The target is bacterial peptide deformylase.

Target sequence: MALLHVIKYGHPTLRMVAAPYEREEVEEEFINDMLETMYTEDGVGLAAPQVNVSKRLIVCSDRENEYVIFNPKIIATSENTQSDMEGCLSLPGLHANVGRYDKVIVVGKDAEWRDIEVKASGLMAVVFQHEIDHLNGTLYIDRADLATLAWTDAAVVDPALREQPTTIEMVQQIYRQKYHPNSHALVFEKNFT

Starting binder: MRRSRRSRERREKYRRIFLEKLKDYLTDEEYEAFIEQFRRSFSALIFALFDYRKDGKRFYLYF

Predicted complex (target, then binder):
């Protein structure tokens, strides 16, 4: 097992629509690497695009349950929503409040390529929606209440920013300098064709 | 190793690591109160800590 590199906001792969998996593409070592990366980074979810693989795989865990889902799809949602603070391993130090359905039903293939159906509520419902968005090139900041966008856990970026409100423009500027100092091919905005 | 046993062992390992990390953010009294309140459900513990962060303590999870 090896830790995978988590790409950061600005990397073009985060804005792509991920391709479906076929059974023949499933690699046990990659599943385990995804899970170890998620856990080691203190994550409750990770999508394959975040490790520069534009394919439809998510892994999720609240430490009580652990999910590996290929080609995940939400087939049902509640009417009610919840608004909770979200962060992303691809947007270090940054959080905002995001409205999500409070219950979802997710279907897909598990690690053994069996059909699965997961009924989720609370934290796991939020996590599933967040990770599935990554497969469609959507980041939580695209849905967030931007008035709540802040450097809540800024130590990994710049300790002077801790708890300071911010804007998407400032975030892009900081991440360009910190994570992409030599790149000319960044994609921050979702591109619709 | 069978997937279900590996998954259980992985979850148990990272639950333990999570709880040790949590001690960096809570007083001993707060830690004991959270552990006792949520002894039956680790998922409920994580979700409650998300709300607890909003009330002035900082323990951040990433999605």
């Amino acid at each position: 097992m090896a830790l995978l590199h988590v790409i950061k906001y600005g990397h073009p792969t985060l804005r792509m629509v991920a391709a479906p998996y076929e059974r023949e593409e499933v690699e046990e070592e990659f599943i385990n690497d995804m899970l170890e990366t998620m856990y080691t980074e203190d994550g409750v979810g990770l999508a394959a695009p975040q490790v520069n693989v534009s394919k439809r795989l998510i892994v999720c865990s609240d430490r009580e349950n652990e999910y590996v889902i290929f080609n995940p799809k939400i087939i049902a949602t509640s009417e009610n929503t919840q608004s909770d603070m979200e962060g992303c391993l691809s947007l270090p130090g940054l959080h905002a409040n995001v409205g999500r359905y409070d219950k979802v039903i997710v279907v897909g293939k598990d690690a053994e390529w069996r059909d699965i159906e997961v009924k989720a509520s609370g934290l796991m419902a939020v996590v599933f929606q967040h990770e599935i968005d990554h497969l469609n090139g959507t980041l939580y900041i695209d849905r967030a209440d931007l008035a709540t966008l802040a450097w809540t856990d800024a130590a990994v970026v710049d300790p002077a920013l801790r708890e300071q409100p911010t804007t998407i423009e400032m975030v892009q500027q900081i991440y360009r300098q910190k994570y992409h100092p030599n790149s000319h091919a960044l994609v921050f905005e979702k591109n619709f064709t | 190793m069978r997937r279900s046993r590996r998954s259980r062992e992985r979850r148990e390992k990272y639950r333990r690591i999570f709880l040790e990390k949590l001690k960096d953010y809570l007083t001993d009294e707060e830690y004991e109160a959270f552990i006792e309140q949520f002894r039956r459900s680790f998922s409920a513990l994580i979700f409650a800590l998300f709300d607890y962060r909003k009330d002035g303590k900082r323990f951040y999870l990433y999605f």

Nothing here is measured: all structures and outcomes are computed predictions.

The binder's Arg10 lies against the target's Leu35 and Tyr39 and forms a salt bridge with Glu66, while binder Arg15 hydrogen-bonds to the backbone of target Arg63. True or false: R10N with R15Y strengthens predicted binding.

Result: False; predicted binding gets much weaker, and the starting design remains the baseline. The variant cannot be placed reliably on the target. Losing two long, positive side chains beside an acidic surface is a plausible cause.

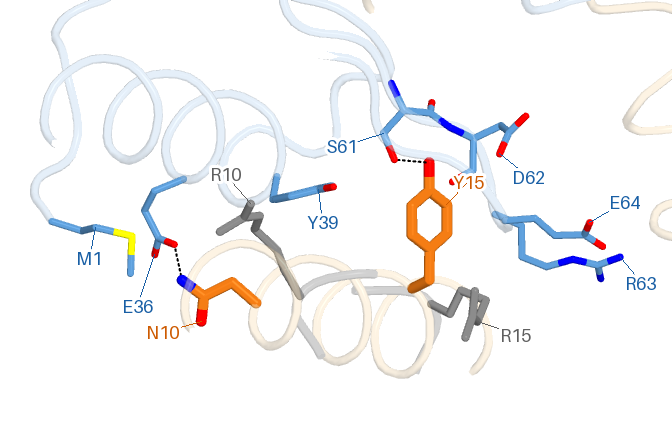
R10N and R15Y near target Glu36, Tyr39 and Arg63, with old side chains in gray, new ones in orange and target residues in blue. Throughout, dashed lines are the polar contacts of just the one model drawn; the text goes by what most predictions agree on, which may be fewer bonds.

In the binder's first helix, Arg11 touches the target's Arg63 to Glu66 stretch and Lys21 pairs with target Asp42. In its tail, Leu61 grazes target Asp42 and Val44. Would you expect R11I, K21H and L61M to loosen the modelled hold?

Result: No, the modelled hold tightens, and this variant becomes the baseline. Ile11 covers the same stretch, Met61 settles against Asp42 and Val44, and His21 gives up the salt bridge. Better nonpolar packing may outweigh that loss, though no single mutation can be credited.

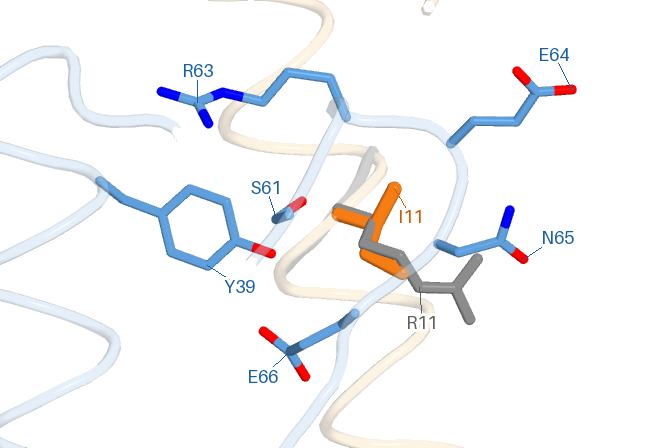
R11I beside target Arg63, Glu64, Asn65 and Glu66.

Binder Arg6 only brushes target Asn32, whereas binder Tyr14 hydrogen-bonds to the target's Glu36 and rests on its Tyr39. Does R6Y with Y14Q weaken or strengthen predicted binding?

Result: It weakens predicted binding, so the baseline stays. Tyr6 finds no stable partner, and Gln14 keeps Tyr39 but loses Glu36. Glutamine may lack the reach and broad face that let tyrosine engage both.

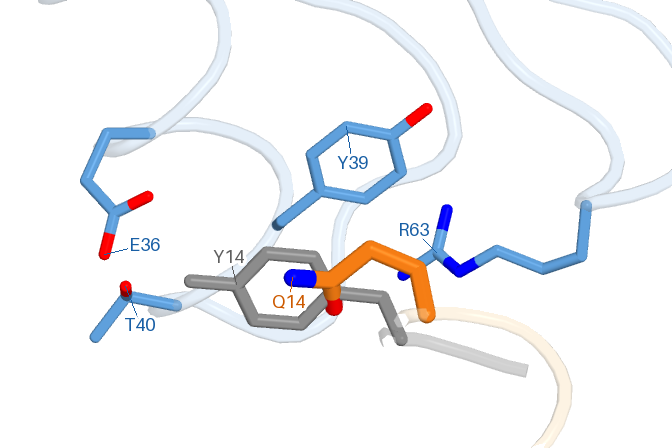
Y14Q facing target Glu36, Tyr39 and Thr40.

Binder Tyr14 thus still engages target Glu36 and Tyr39, and its neighbour Arg15 bonds to the backbone of target Arg63. True or false: Y14R with R15S strengthens computed binding.

Result: False; computed binding falls sharply, and neither mutation is kept. No trustworthy arrangement of the complex emerges. The pair probably removes the first helix's footing on a target helix and a target loop at once.

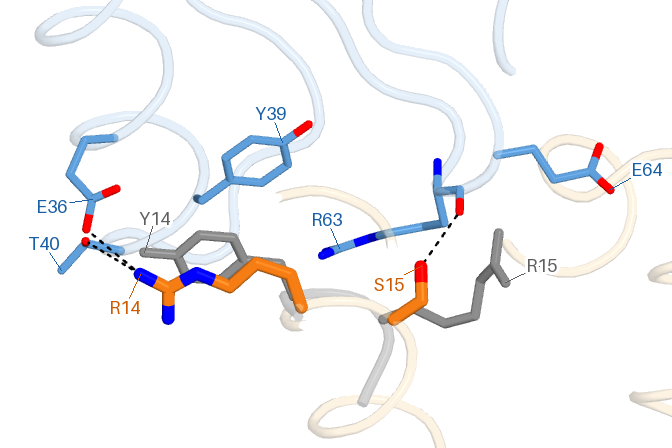
Y14R and R15S near target Glu36, Tyr39 and Arg63.

Compared with Tyr14 and its hydrogen bond to target Glu36, the binder's loop residue Ser41 makes little contact, just skimming target Glu64. Would you expect Y14L with S41D to loosen the predicted hold?

Result: Yes, the predicted hold loosens greatly, and the baseline stands. The binder's position is too uncertain to read contacts from. Leucine cannot make tyrosine's hydrogen bond, and aspartate may be repelled by Glu64, so either could contribute.

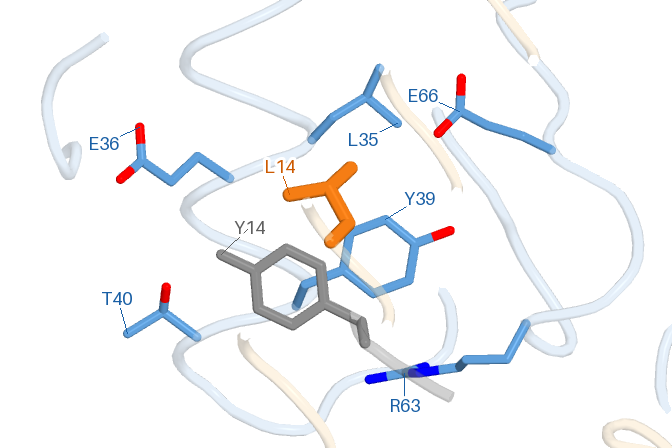
Y14L among target Leu35, Glu36 and Tyr39.

Phe47, in the binder's third helix, sits against target Asp84, Gly122 and Leu123, while binder Arg6 lightly touches target Asn32. Does R6E with F47Y weaken or strengthen modelled binding?

Result: Modelled binding weakens, and both mutations are dropped. Tyr47 keeps the same neighbours, while Glu6 lies near the target's negative Glu28. Charge repulsion or a hydroxyl without a partner could be responsible.

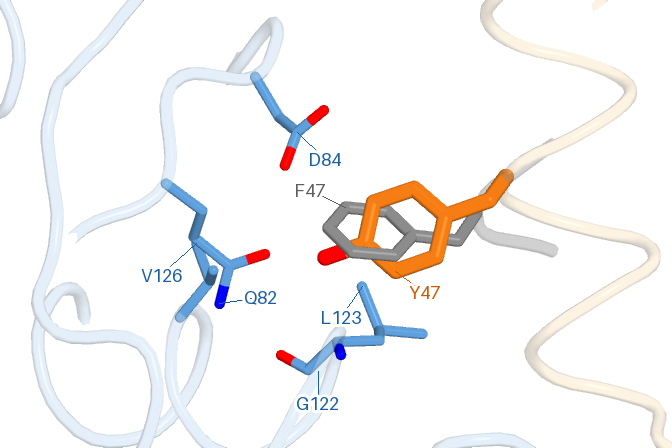
F47Y beside target Asp84, Gly122 and Leu123.

Binder Arg10 combines packing against target Leu35 and Tyr39 with its salt bridge to Glu66, and binder Ser43 nestles against target Asp62. True or false: R10K with S43H strengthens predicted binding.

Result: False; predicted binding is far weaker, with no dependable placement, and the baseline is retained. Lysine preserves the charge, so the cause may be the loss of arginine's flat tip, or a histidine ring crowding a spot suited to serine.

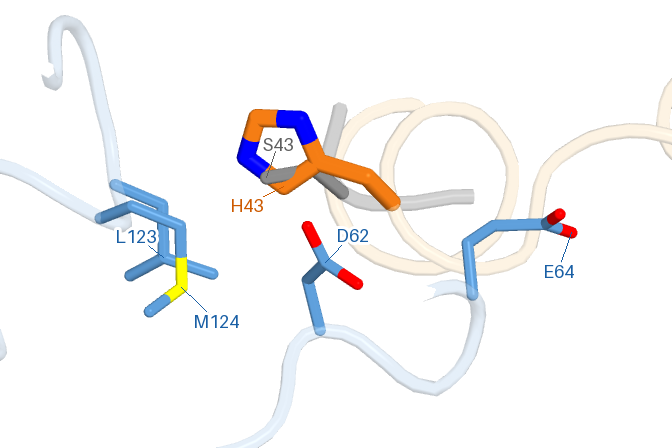
S43H near target Asp62, Glu64 and Leu123.

Arg58, in the binder's tail, forms a salt bridge with target Glu163. Would you expect R58T alone to loosen the computed hold?

Result: No, the computed hold tightens, and R58T joins the baseline. Thr58 makes only glancing contact with target Thr152 and Glu163, while the distant binder Arg3 gains a salt bridge to target Glu112. The gain belongs to this mutation, although the local contacts do not explain it. A shorter side chain may let the tail settle more easily.

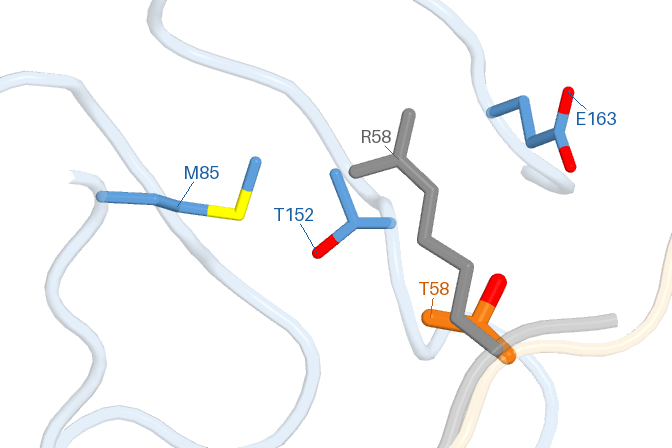
R58T with target Met85, Thr152 and Glu163.

Binder Ile46 contacts target Asp62, Arg63 and Leu123, and its neighbour Phe47 now reaches target Gln82, Asp84, Gly122, Leu123 and Val126. Does I46L with F47W weaken or strengthen predicted binding?

Result: It weakens predicted binding, and the variant is set aside. Leu46 retains its partners, but Trp47 loses Gln82 and Gly122. The larger ring may fit this surface less well, though leucine's different branching could also matter.

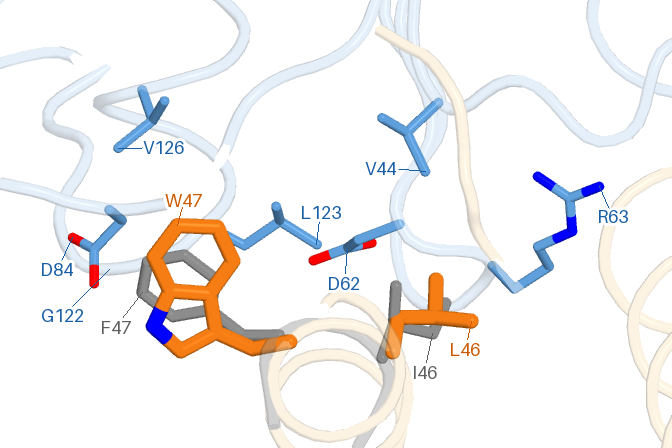
I46L and F47W near target Asp62, Arg63, Asp84 and Leu123.

Binder Arg3 forms salt bridges with target Glu28 and Glu112, and binder Ile11 lies along target Arg63 to Glu66. True or false: R3K with I11G strengthens modelled binding.

Result: False; modelled binding gets much weaker, leaving the baseline in place. Lys3 moves over to target Glu64 and Asn65, and Gly11 hardly reaches Arg63. Glycine offers no side chain and tends to destabilize helices, which, together with the lost salt bridges, may let this end of the binder slip.

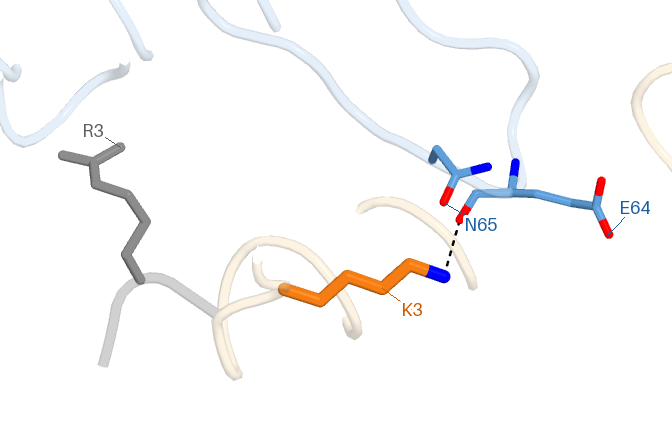
R3K near target Glu64 and Asn65, with the earlier binder overlaid on the new pose.

Binder Arg6 now pairs with target Glu28, and binder Asp51 sits near the similarly charged target Asp84. The binder's Phe63 occupies a target pocket lined by Val44, Glu86, Leu123, Val126, Val127 and His130. Would you expect R6E, D51Q and F63L to loosen the predicted hold?

Result: No, the predicted hold is about the same, and the baseline is kept. Glu6 faces a like charge and Leu63 loses Leu123, Val126 and Val127, but Gln51 hydrogen-bonds to Asp84. Gains and losses may cancel.

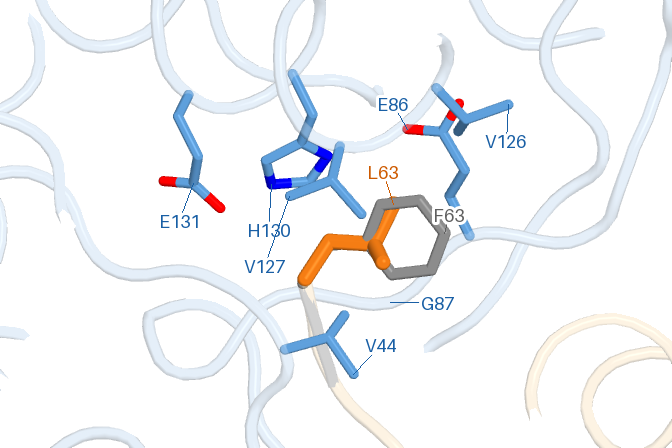
F63L among target Val44, Glu86, Val126 and His130.

Binder Phe47 still lies against target Asp84, Leu123 and their neighbours, while Tyr60 in the tail leans on target His95, Thr152 and Asp153. Does F47H with Y60G weaken or strengthen computed binding?

Result: Computed binding strengthens, and both mutations enter the baseline. His47 hydrogen-bonds to Asp84 and the Leu123 backbone. Gly60 makes little contact, but binder Thr58 now presses against Thr152. Histidine may suit this partly polar patch, and glycine may free the tail to adjust; their effects cannot be separated.

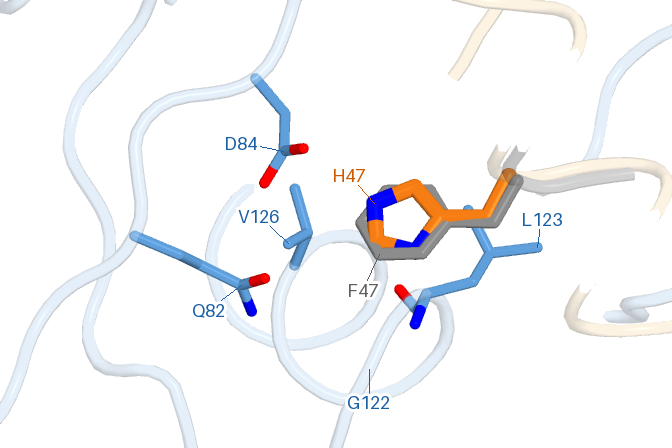
F47H beside target Asp84, Gly122 and Leu123.

The binder's loop residue Arg53 skims target Met85 and Thr152, and its Phe63 sits in the pocket around target Val126 and His130. True or false: R53L with F63Y strengthens predicted binding.

Result: False; predicted binding drops steeply, and neither mutation is carried forward. Tyr63 keeps the pocket contacts, Leu53 has no lasting partner, and binder Asp51 and Thr58 lose hydrogen bonds to the target's backbone. A hydroxyl may be costly to bury in this largely nonpolar pocket, or Arg53 may help organize the tail.

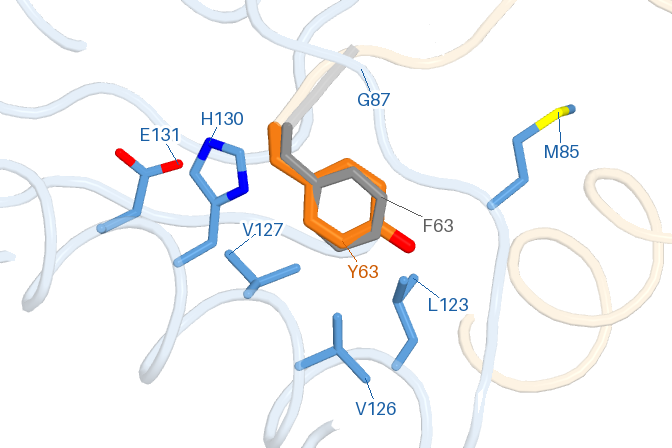
F63Y among target Leu123, Val126, Val127 and His130.

Binder His21 scarcely reaches target Asp42, and binder Asp51 bonds to the backbone of target Met85 while lying close to Asp84. Would you expect H21K with D51Q to loosen the modelled hold?

Result: No, the modelled hold tightens, and this variant becomes the baseline. Lys21 restores the original salt bridge, and Gln51 rests against Asp84 while keeping the Met85 bond. Adding an attraction and removing a repulsion both plausibly suit this acidic surface.

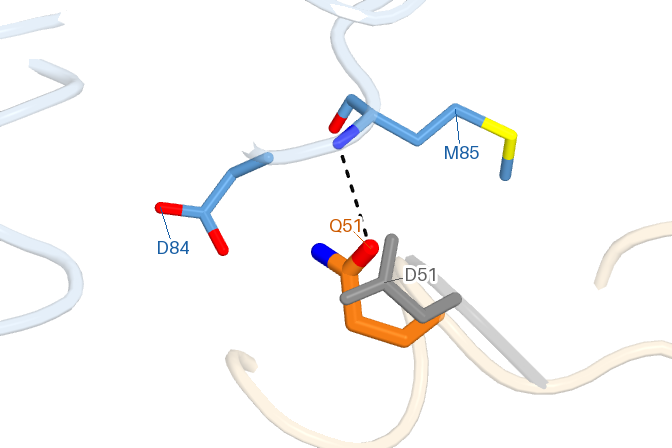
D51Q next to target Asp84 and Met85.

Gln37, in the binder's second helix, has no consistent contact with the target. Does Q37K weaken or strengthen predicted binding?

Result: Neither; predicted binding is steady, and the baseline is unchanged. Lys37 also finds no partner, suggesting that extra positive charge does little without an acidic residue in reach.

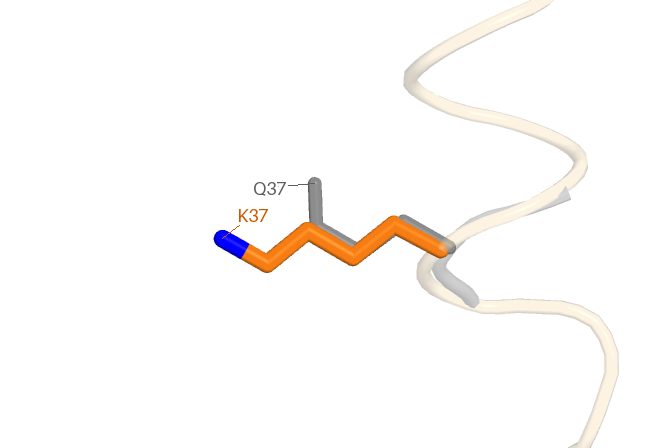
Q37K, with no target residue near enough to be shown.

Binder Tyr62 lies along target Gly87, Cys88, Leu89, Pro92 and His95, and hydrogen-bonds to the target's Asp153 and Gly93 backbone. Binder Arg53 still grazes target Met85 and Thr152. True or false: R53K with Y62L strengthens computed binding.

Result: False; computed binding gets weaker, so the baseline stays. Leu62 keeps the backbone bonds to target Asp42 and Val44 but loses Pro92, Gly93, His95 and Asp153. Lys53 makes no stable contact, and binder Gln51 lets go of target Asp84 and Met85. The missing ring and hydroxyl are a likely cause, though position 53 may contribute.

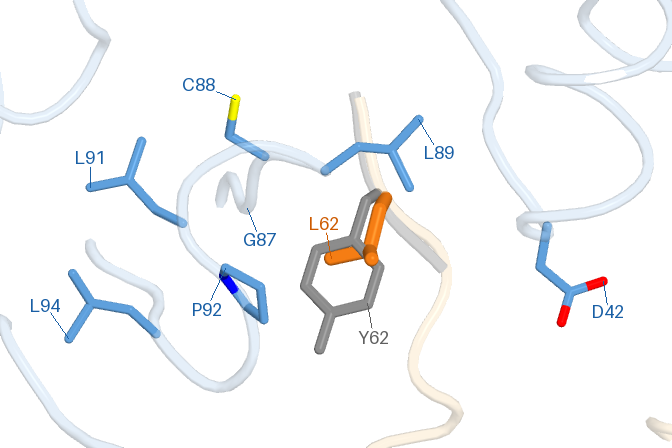
Y62L beside target Gly87, Cys88, Leu89 and Pro92.

The best design overall carries R11I, F47H, D51Q, R58T, Y60G and L61M, with Lys21 restored. It is predicted to bind far better than the start, and its interface is modelled with confidence.

Final binder: MRRSRRSRERIEKYRRIFLEKLKDYLTDEEYEAFIEQFRRSFSALIHALFQYRKDGKTFGMYF

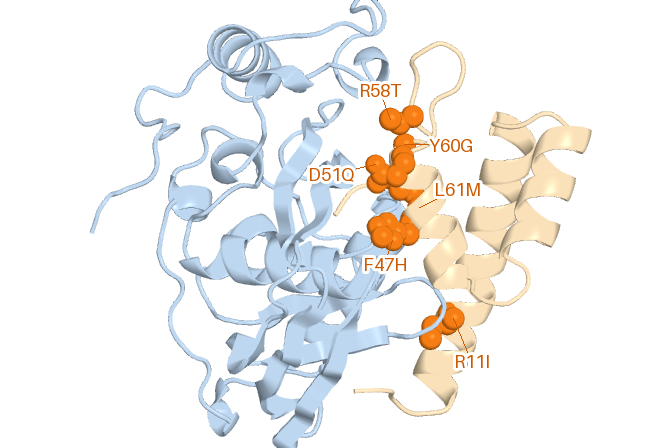
The whole final complex, with the target in pale blue, the binder in pale orange and side chains that differ from the start as orange spheres.

What, then, does this target want from a binder? Along the first helix, the predictions favor positive side chains at positions 3, 10 and 21, facing target Glu28, Glu66 and Asp42. Between them belong isoleucine at 11 for packing, and tyrosine at 14 and arginine at 15 for hydrogen bonds. In the third helix, they favor a small serine at 43, isoleucine at 46, and histidine at 47 and neutral glutamine at 51 beside target Asp84. In the tail, they favor threonine at 58, glycine at 60 and methionine at 61, followed by tyrosine at 62 for packing and hydrogen bonds and phenylalanine at 63 for the pocket.

The predictions argue against acidic residues beside the target's own, glycine at 11, larger rings at 47, tyrosine at 63, and replacing the binder's Arg10, Tyr14, Arg15, Arg53 or Tyr62. Most of these preferences are inferred from mutations made together, so they are firmer for the combinations than for any one residue.